# A helical minibinder for the strand face of ribosomal protein bS6

An open β-sheet poses an awkward chemical problem for a binder. Nonpolar side chains lie beside charged ones, so covering the former risks stripping water from the latter without offering a partner in return. Such a surface, together with an adjoining loop, formed the site on small ribosomal subunit protein bS6 from Chloroflexota. All structures and binding outcomes described here were computed, and none was measured experimentally.

Target sequence: MRNYELAFIADPELEEEALEELETKVKGWIESAGGTPGKFDRWGKRRLAYPIKKKSDGYYVFVNVEMPPQAGALIERNLRLSEQILRFMITLQEST

Starting design, a minibinder of 79 residues: PSAPTEAVLAVEEYAKSKGIKLSREEAAMIVIGGDPLLDAVREMLKAKERGDEEAYEKYAKEFEKQADFLIYYHILVQQ

Backbone model:
Amino acid sequence: MRNYELAFIADPELEEEALEELETKVKGWIESAGGTPGKFDRWGKRRLAYPIKKKSDGYYVFVNVEMPPQAGALIERNLRLSEQILRFMITLQEST
Amino acid sequence: PSAPTEAVLAVEEYAKSKGIKLSREEAAMIVIGGDPLLDAVREMLKAKERGDEEAYEKYAKEFEKQADFLIYYHILVQQ
């Protein structure tokens, strides 16, 4: 078990209910992969330095995930299939 | 270490060298929104694995160019 951060950029046009549903799906994908998701930290809508899928804004969400290293690939598979997620990134939070 | 992880650490360290303290989340925001920066880090890692110092230096310069742009974009536009 290692401590990771999942960052994702969601479609900026999602309404609150749709964003809540997306977060619930992401939580489920983490749990199904054997991870323990922490609190979803919404940084909100931000202007993108480089457009992503022709969107100039994105909705930033971060969540800490405790999981075995192999769980990331399973989570990424589901993230990649979601049309509402513009970009995602999993990073290891343990330095040096 | 994955390229995304190395990129976040590198952005954090690069900003520090310029007197800018970024949180880990801010560095992650910069990396996830900056494909050219992440691509440069990927190429640096590949160059390191094959011992290609010339390619490593080329992509390190590209990383610095992108980091300069994205860090100041973050400060001036995102905040």

Helix 2 of the binder lay across the target's strands, helix 1 met one side of them, and helices 3 and 4 reached the target loop L48–Y50. Each mutant was compared with the reference, the best design up to that point, which was initially the starting design. Residues belong to the binder unless attributed to the target.

## Helices 1 and 4 at the margins of the sheet

The first mutant combined T5→Y in helix 1 with Y73→L in helix 4, and came out far behind in the prediction. T5 had hydrogen-bonded to the backbone of target L92, while Y73 had bonded to the backbone of target L48 and rested against target L48 and A49. The mutant could not be placed reliably on the target, and neither change could be blamed alone.

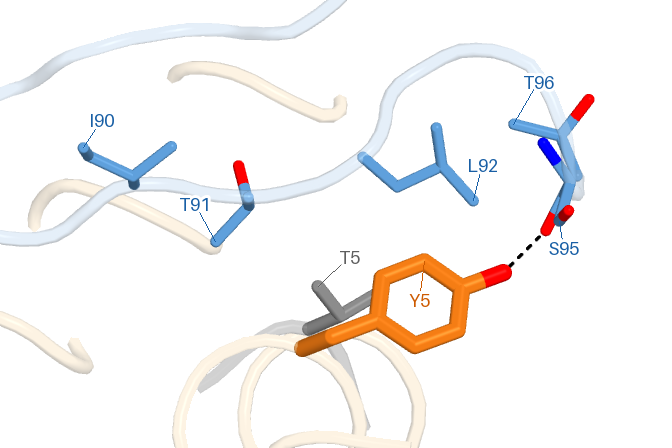
T5→Y near target I90, T91 and L92, with the old side chain in gray, the new one in orange and target residues in blue. In every panel, a dashed line is a polar contact in that particular model; the text goes by what most predictions agree on, which may be fewer bonds.

E54→K and Y73→F, both in helix 4, were together expected to enhance affinity. Position 54 made no persistent contact in either form. F73 gave up the tyrosine's hydrogen bond but lay against target R47 as well as L48 and A49, suggesting that the ring mattered more than its hydroxyl, although an indirect contribution from K54 remained possible. This mutant became the reference.

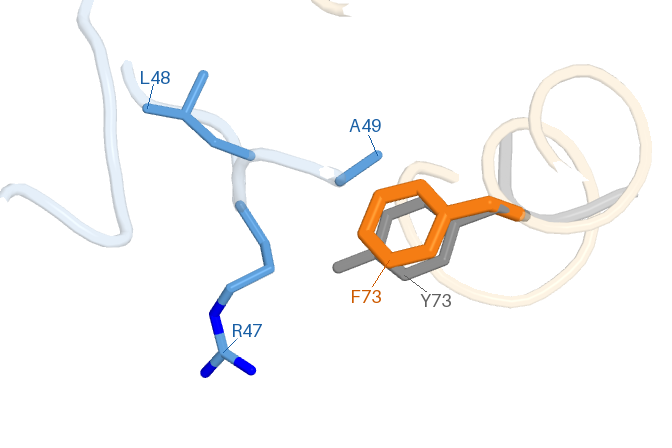
Y73→F beside target R47, L48 and A49.

Q66→M, also in helix 4, was predicted to diminish binding greatly. Glutamine had hydrogen-bonded to target Y50, whereas methionine found no lasting partner, and nearby F69 lost touch with target A49. The polar amide probably helped hold this helix against the loop.

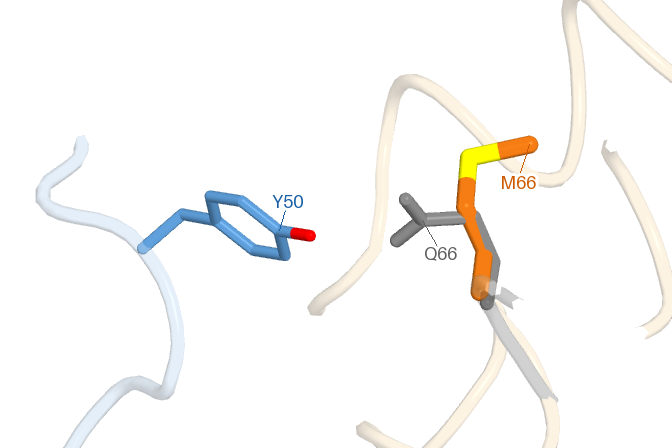
Q66→M next to target Y50.

## The strand face and its flanks

With A28→R in helix 2, the design was expected to be a much weaker binder. Alanine had sat against target F62. Arginine instead reached target M89, formed a salt bridge with target E5 and hydrogen-bonded to target Q93, while I32 gained a backbone bond to target R87. These attractive contacts did not explain the loss; fitting a long, charged side chain where a methyl group had been may have cost more than they returned.

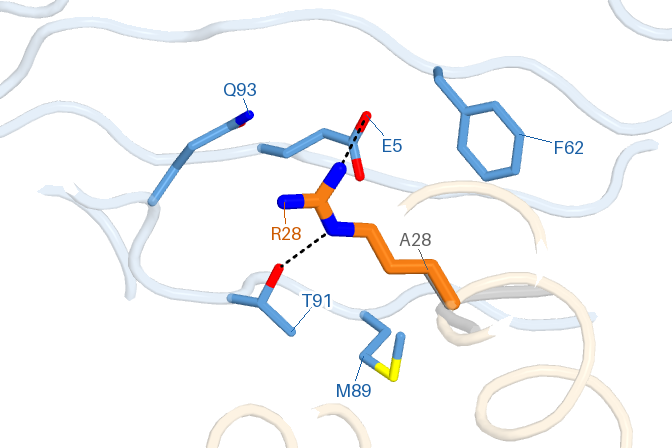
A28→R among target E5, F62, M89 and Q93.

Pairing A28→R with F69→M in helix 4 gave a mutant far inferior by the score. F69 had leaned on target A49 and Y50, but no trustworthy arrangement of the new complex emerged. Since the arginine was already damaging alone, the effect of the methionine remained unresolved.

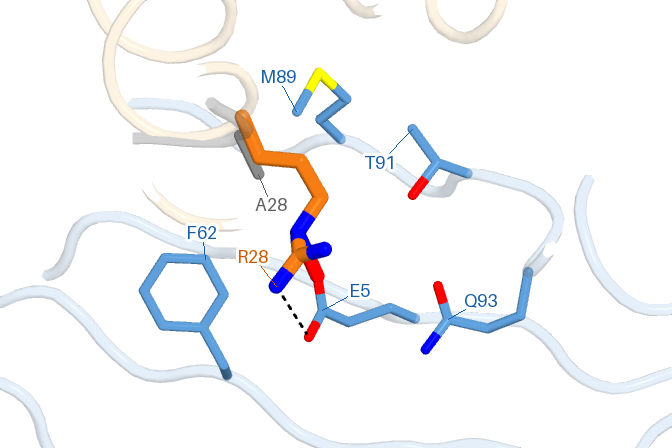
A28→R near target E5, F62 and M89.

On its own, T5→R was expected to reduce affinity sharply. The hydrogen bond to the backbone of target L92 disappeared, and arginine merely grazed target T91, L92 and E94. D35 settled against target R87, but I32 lost contact with target Y60. The short threonine seemed better suited to meeting the strand's backbone.

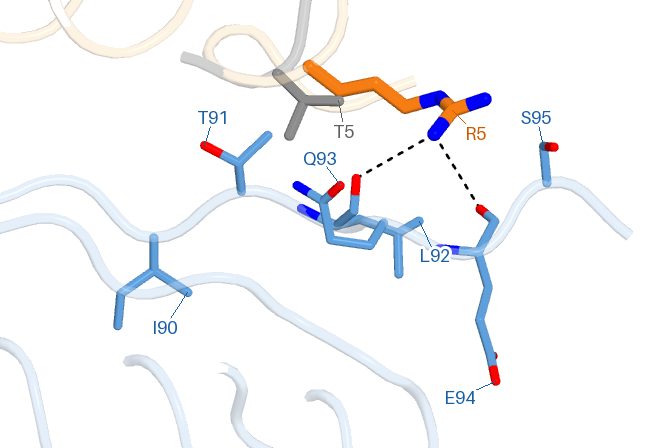
T5→R alongside target T91, L92 and E94.

A mutant carrying M29→I in helix 2 and Q66→L fell far behind in the prediction. Isoleucine kept methionine's contacts with target W43, Y60 and F62 but did not reach target R46. Leucine, unable to hydrogen-bond through its side chain, only brushed target Y50, and F69 again left target A49. This echoed Q66→M, although the shorter side chain at 29 may also have contributed.

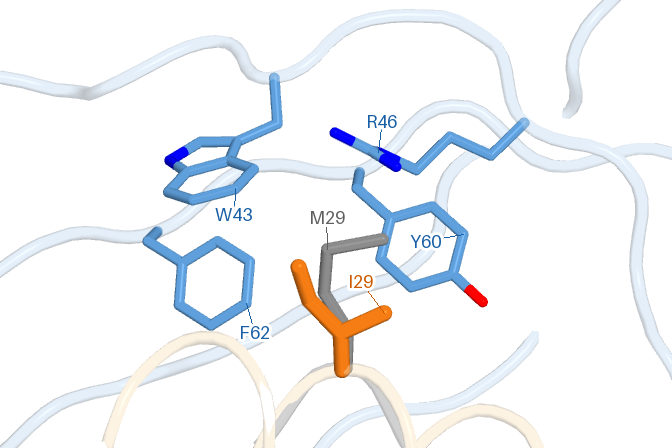
M29→I beside target W43, R46, Y60 and F62.

I32→V in helix 2, together with F73→E, was predicted to diminish binding severely. I32 had nestled among target A7, F8, I9, Y60, R87, F88 and M89, and the smaller valine lost F8. Glutamate retained only target A49 from the ring's footprint and formed no salt bridge with target R47, whose backbone bond to Q78 also vanished. Reduced packing at both positions was a plausible cause.

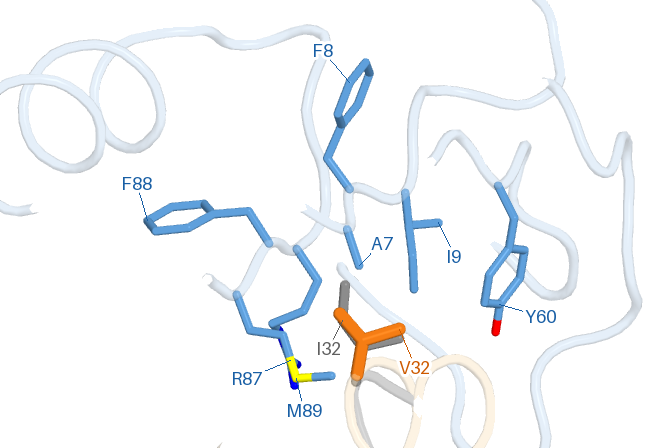
I32→V among target A7, F8, I9, Y60 and M89.

## The periphery and helix 2

P1→Q at the N-terminus and Y72→L in helix 4 came out ahead in the prediction. Neither position engaged the target consistently before or after, although I32 gained a backbone hydrogen bond to target R87. Direct contacts did not account for the result, which may have reflected a subtle adjustment of the binder itself. Both changes were carried forward in the new reference.

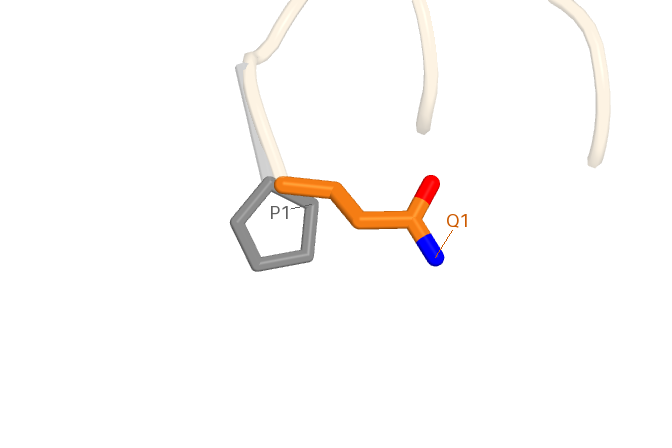
P1→Q, with no target residue close enough to be drawn.

Combining I32→V with the reversion F73→Y was expected to give a weaker binder. Valine again lost target F8, and the backbone bond to target R87 went too. Tyrosine kept the ring's packing and recovered its bond to the backbone of target L48. The milder decline than with F73→E fitted a preference for an aromatic residue at 73, though the references differed.

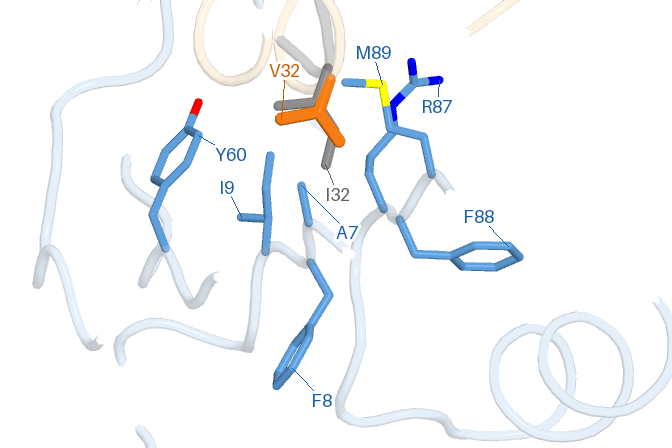
I32→V facing target F8, Y60, R87 and M89.

The mutant with M29→V and, in helix 3, P36→W was greatly inferior by the score. Valine, like isoleucine, fell short of target R46, and E26 lost contact with target W43. Proline had rested on target Y50, but tryptophan, for all its size, made no stable contact. Either change could have been responsible.

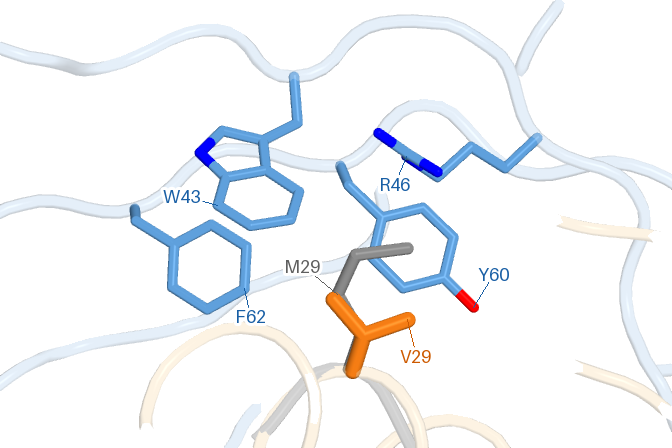
M29→V near target W43, R46, Y60 and F62.

E25→R in helix 2 was predicted to boost binding. Glutamate had touched target W43 while lying close to the like-charged target E5. Arginine formed salt bridges with target E5 and D41, hydrogen-bonded to target N64 and lay against target W43 and F62, although M29 lost its own contact with that phenylalanine. Turning repulsion into attraction was the likely source of the gain, and this mutant became the reference.

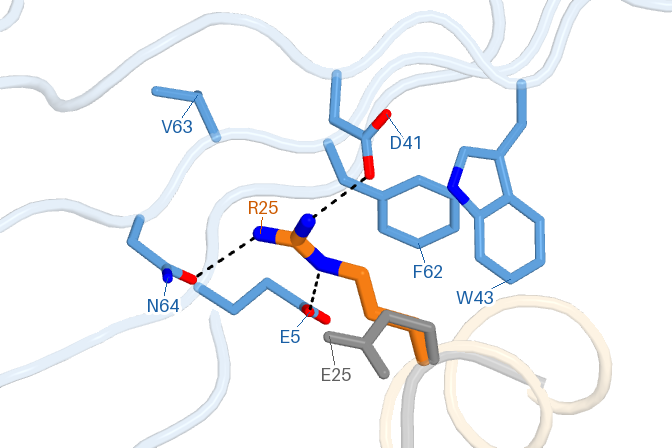
E25→R among target E5, D41, W43, F62 and N64.

## The end of helix 4 and the central contacts

Q78→L, at the end of helix 4, was expected to reduce affinity. Leucine kept the main-chain hydrogen bond to target R46 and rested against that residue, but lost glutamine's bond to the backbone of target R47. R25 also lost its bond to target N64. A nonpolar side chain apparently could not replace the amide's grip on the strand.

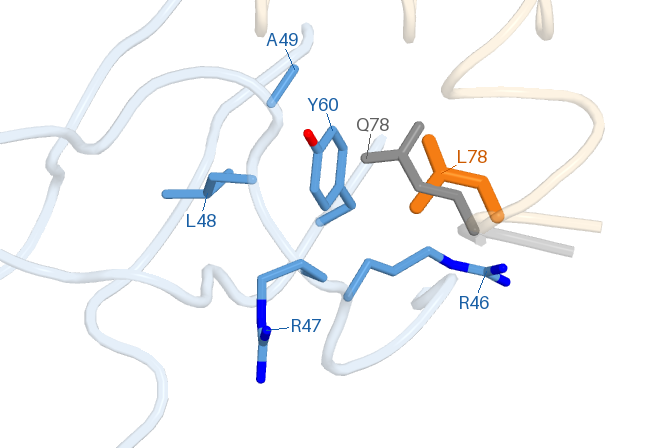
Q78→L beside target R46 and R47.

I32→L with Q78→N left predicted binding essentially unchanged, and the reference was retained. Leucine touched the same target residues as isoleucine, including F8, though without the backbone bond to target R87. Asparagine preserved the bonds to target R46 and R47. Conserving size at one position and the amide at the other appeared sufficient, unless opposing effects had cancelled.

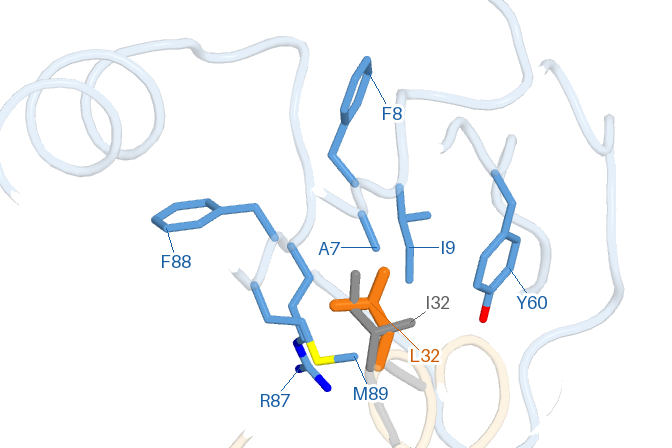
I32→L among target A7, F8, I9, Y60 and M89.

A28→K combined with I32→V came out behind in the prediction. Where alanine now made only glancing contact, lysine formed a salt bridge with target E5, lay on target M89 and bonded to target T91 and Q93. Valine once more lost target F8 and the backbone bond to target R87, while the bonds from R25 to target N64 and from Q78 to target R46 disappeared. The valine obscured lysine's effect, but new polar contacts at 28 again came without an overall gain.

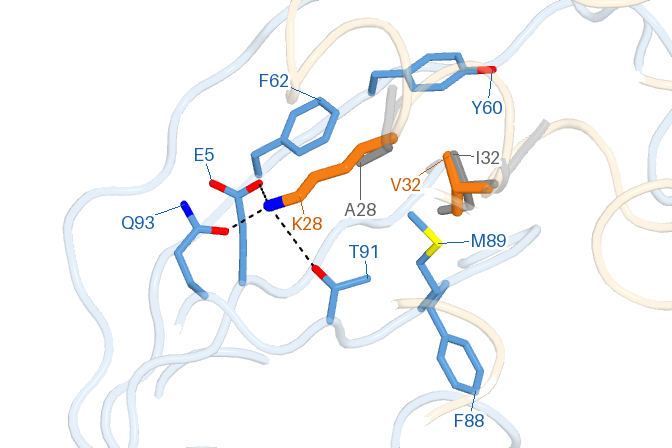
I32→V and A28→K near target E5, Y60, M89, T91 and Q93.

M29→R together with Q78→I was expected to make a far weaker binder. Arginine covered target W43, R46 and Y60 as methionine had, but brought positive charge close to that target arginine. Isoleucine lost the hydrogen bonds at 78 and scarcely met target R46. Repulsion and lost anchoring may have compounded each other along this strand.

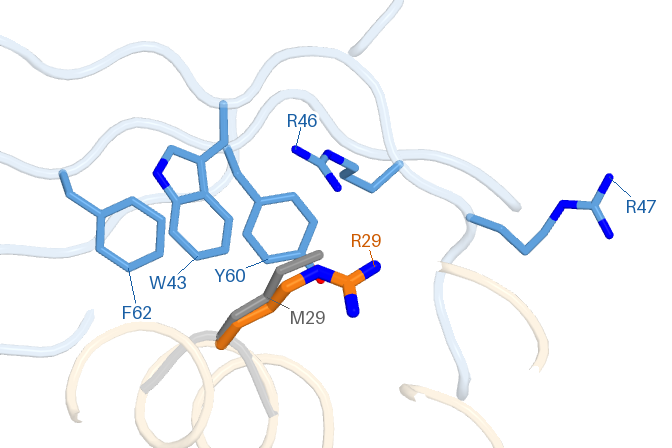
M29→R beside target W43, R46 and Y60.

## Polar contacts around the site

The pair T5→Q and Q66→T was inferior by the score. Q5 lay against target T91 and L92 without threonine's hydrogen bond, and T66 was only marginally in touch with target Y50. Both replacements were polar, yet neither reproduced the original bond, which suggested that length and geometry mattered as well.

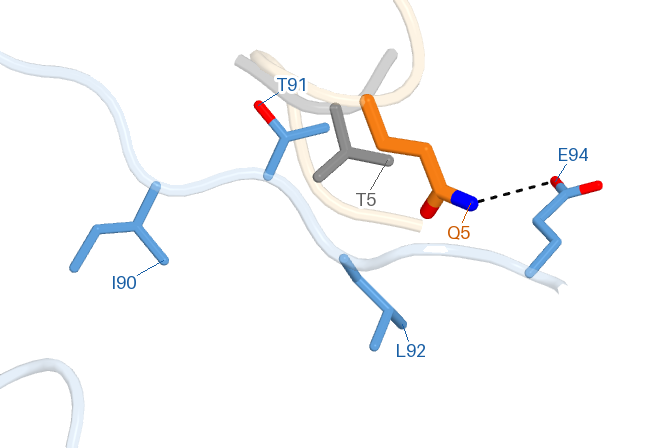
T5→Q alongside target T91 and L92.

R25→H with L70→K in helix 4 was predicted to diminish binding markedly. Histidine stayed against target W43 and F62 and hydrogen-bonded to target E5, but lost the salt bridges and the bond to target N64, as might be expected of a shorter, mostly neutral side chain. Lysine kept leucine's contact with target Y50 and added target A49, while bringing a charge to the loop. The two effects could not be separated.

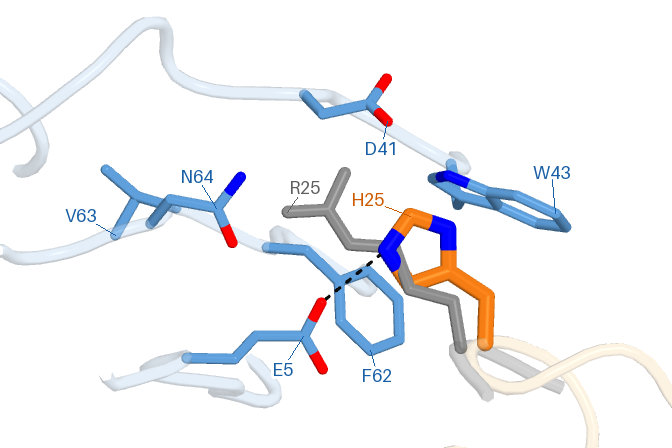
R25→H among target E5, D41, W43, F62 and N64.

## What the target asks of a binder

The best design overall was the mutant that introduced E25→R, and it also carried P1→Q, E54→K, Y72→L and Y73→F. It came out far ahead of the start in the prediction, with a confidently modelled interface.

Final design: QSAPTEAVLAVEEYAKSKGIKLSRREAAMIVIGGDPLLDAVREMLKAKERGDEKAYEKYAKEFEKQADFLILFHILVQQ

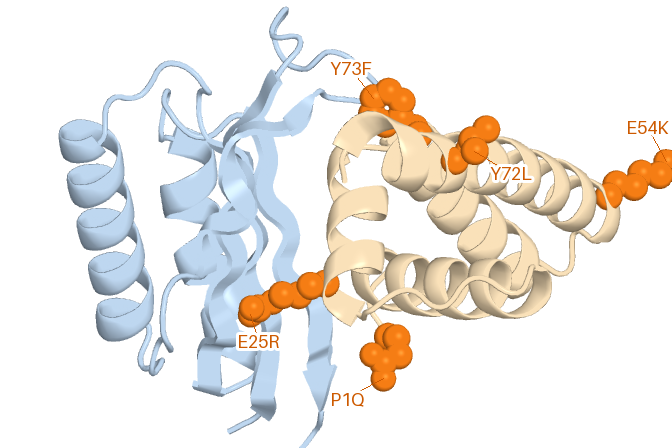
The whole final complex, with the target in pale blue, the binder in pale orange and side chains that differ from the start as orange spheres.

On the strand face, the predictions favored isoleucine or leucine at 32 to cover the patch around target F8, I9 and M89, and arginine at 25 to pair with target E5 and D41. They also favored keeping alanine at 28 and a long, uncharged methionine at 29, although the latter was never changed alone. At the target loop, the preferred designs had an aromatic ring at 73, with P36, F69 and L70 around target Y50. Hydrogen bonds secured the margins: threonine at 5 to the backbone of target L92, glutamine at 66 to target Y50, and glutamine or asparagine at 78 to the backbone of target R47.

The predictions argued against arginine at 5 or 28 and against nonpolar replacements at 66 or 78. Less conclusively, because these changes came in pairs, they disfavored valine at 32, β-branched or positively charged residues at 29 and glutamate at 73. Positive charge paid off where it replaced a repulsion, at 25, but a new salt bridge was not in itself enough to improve predicted binding.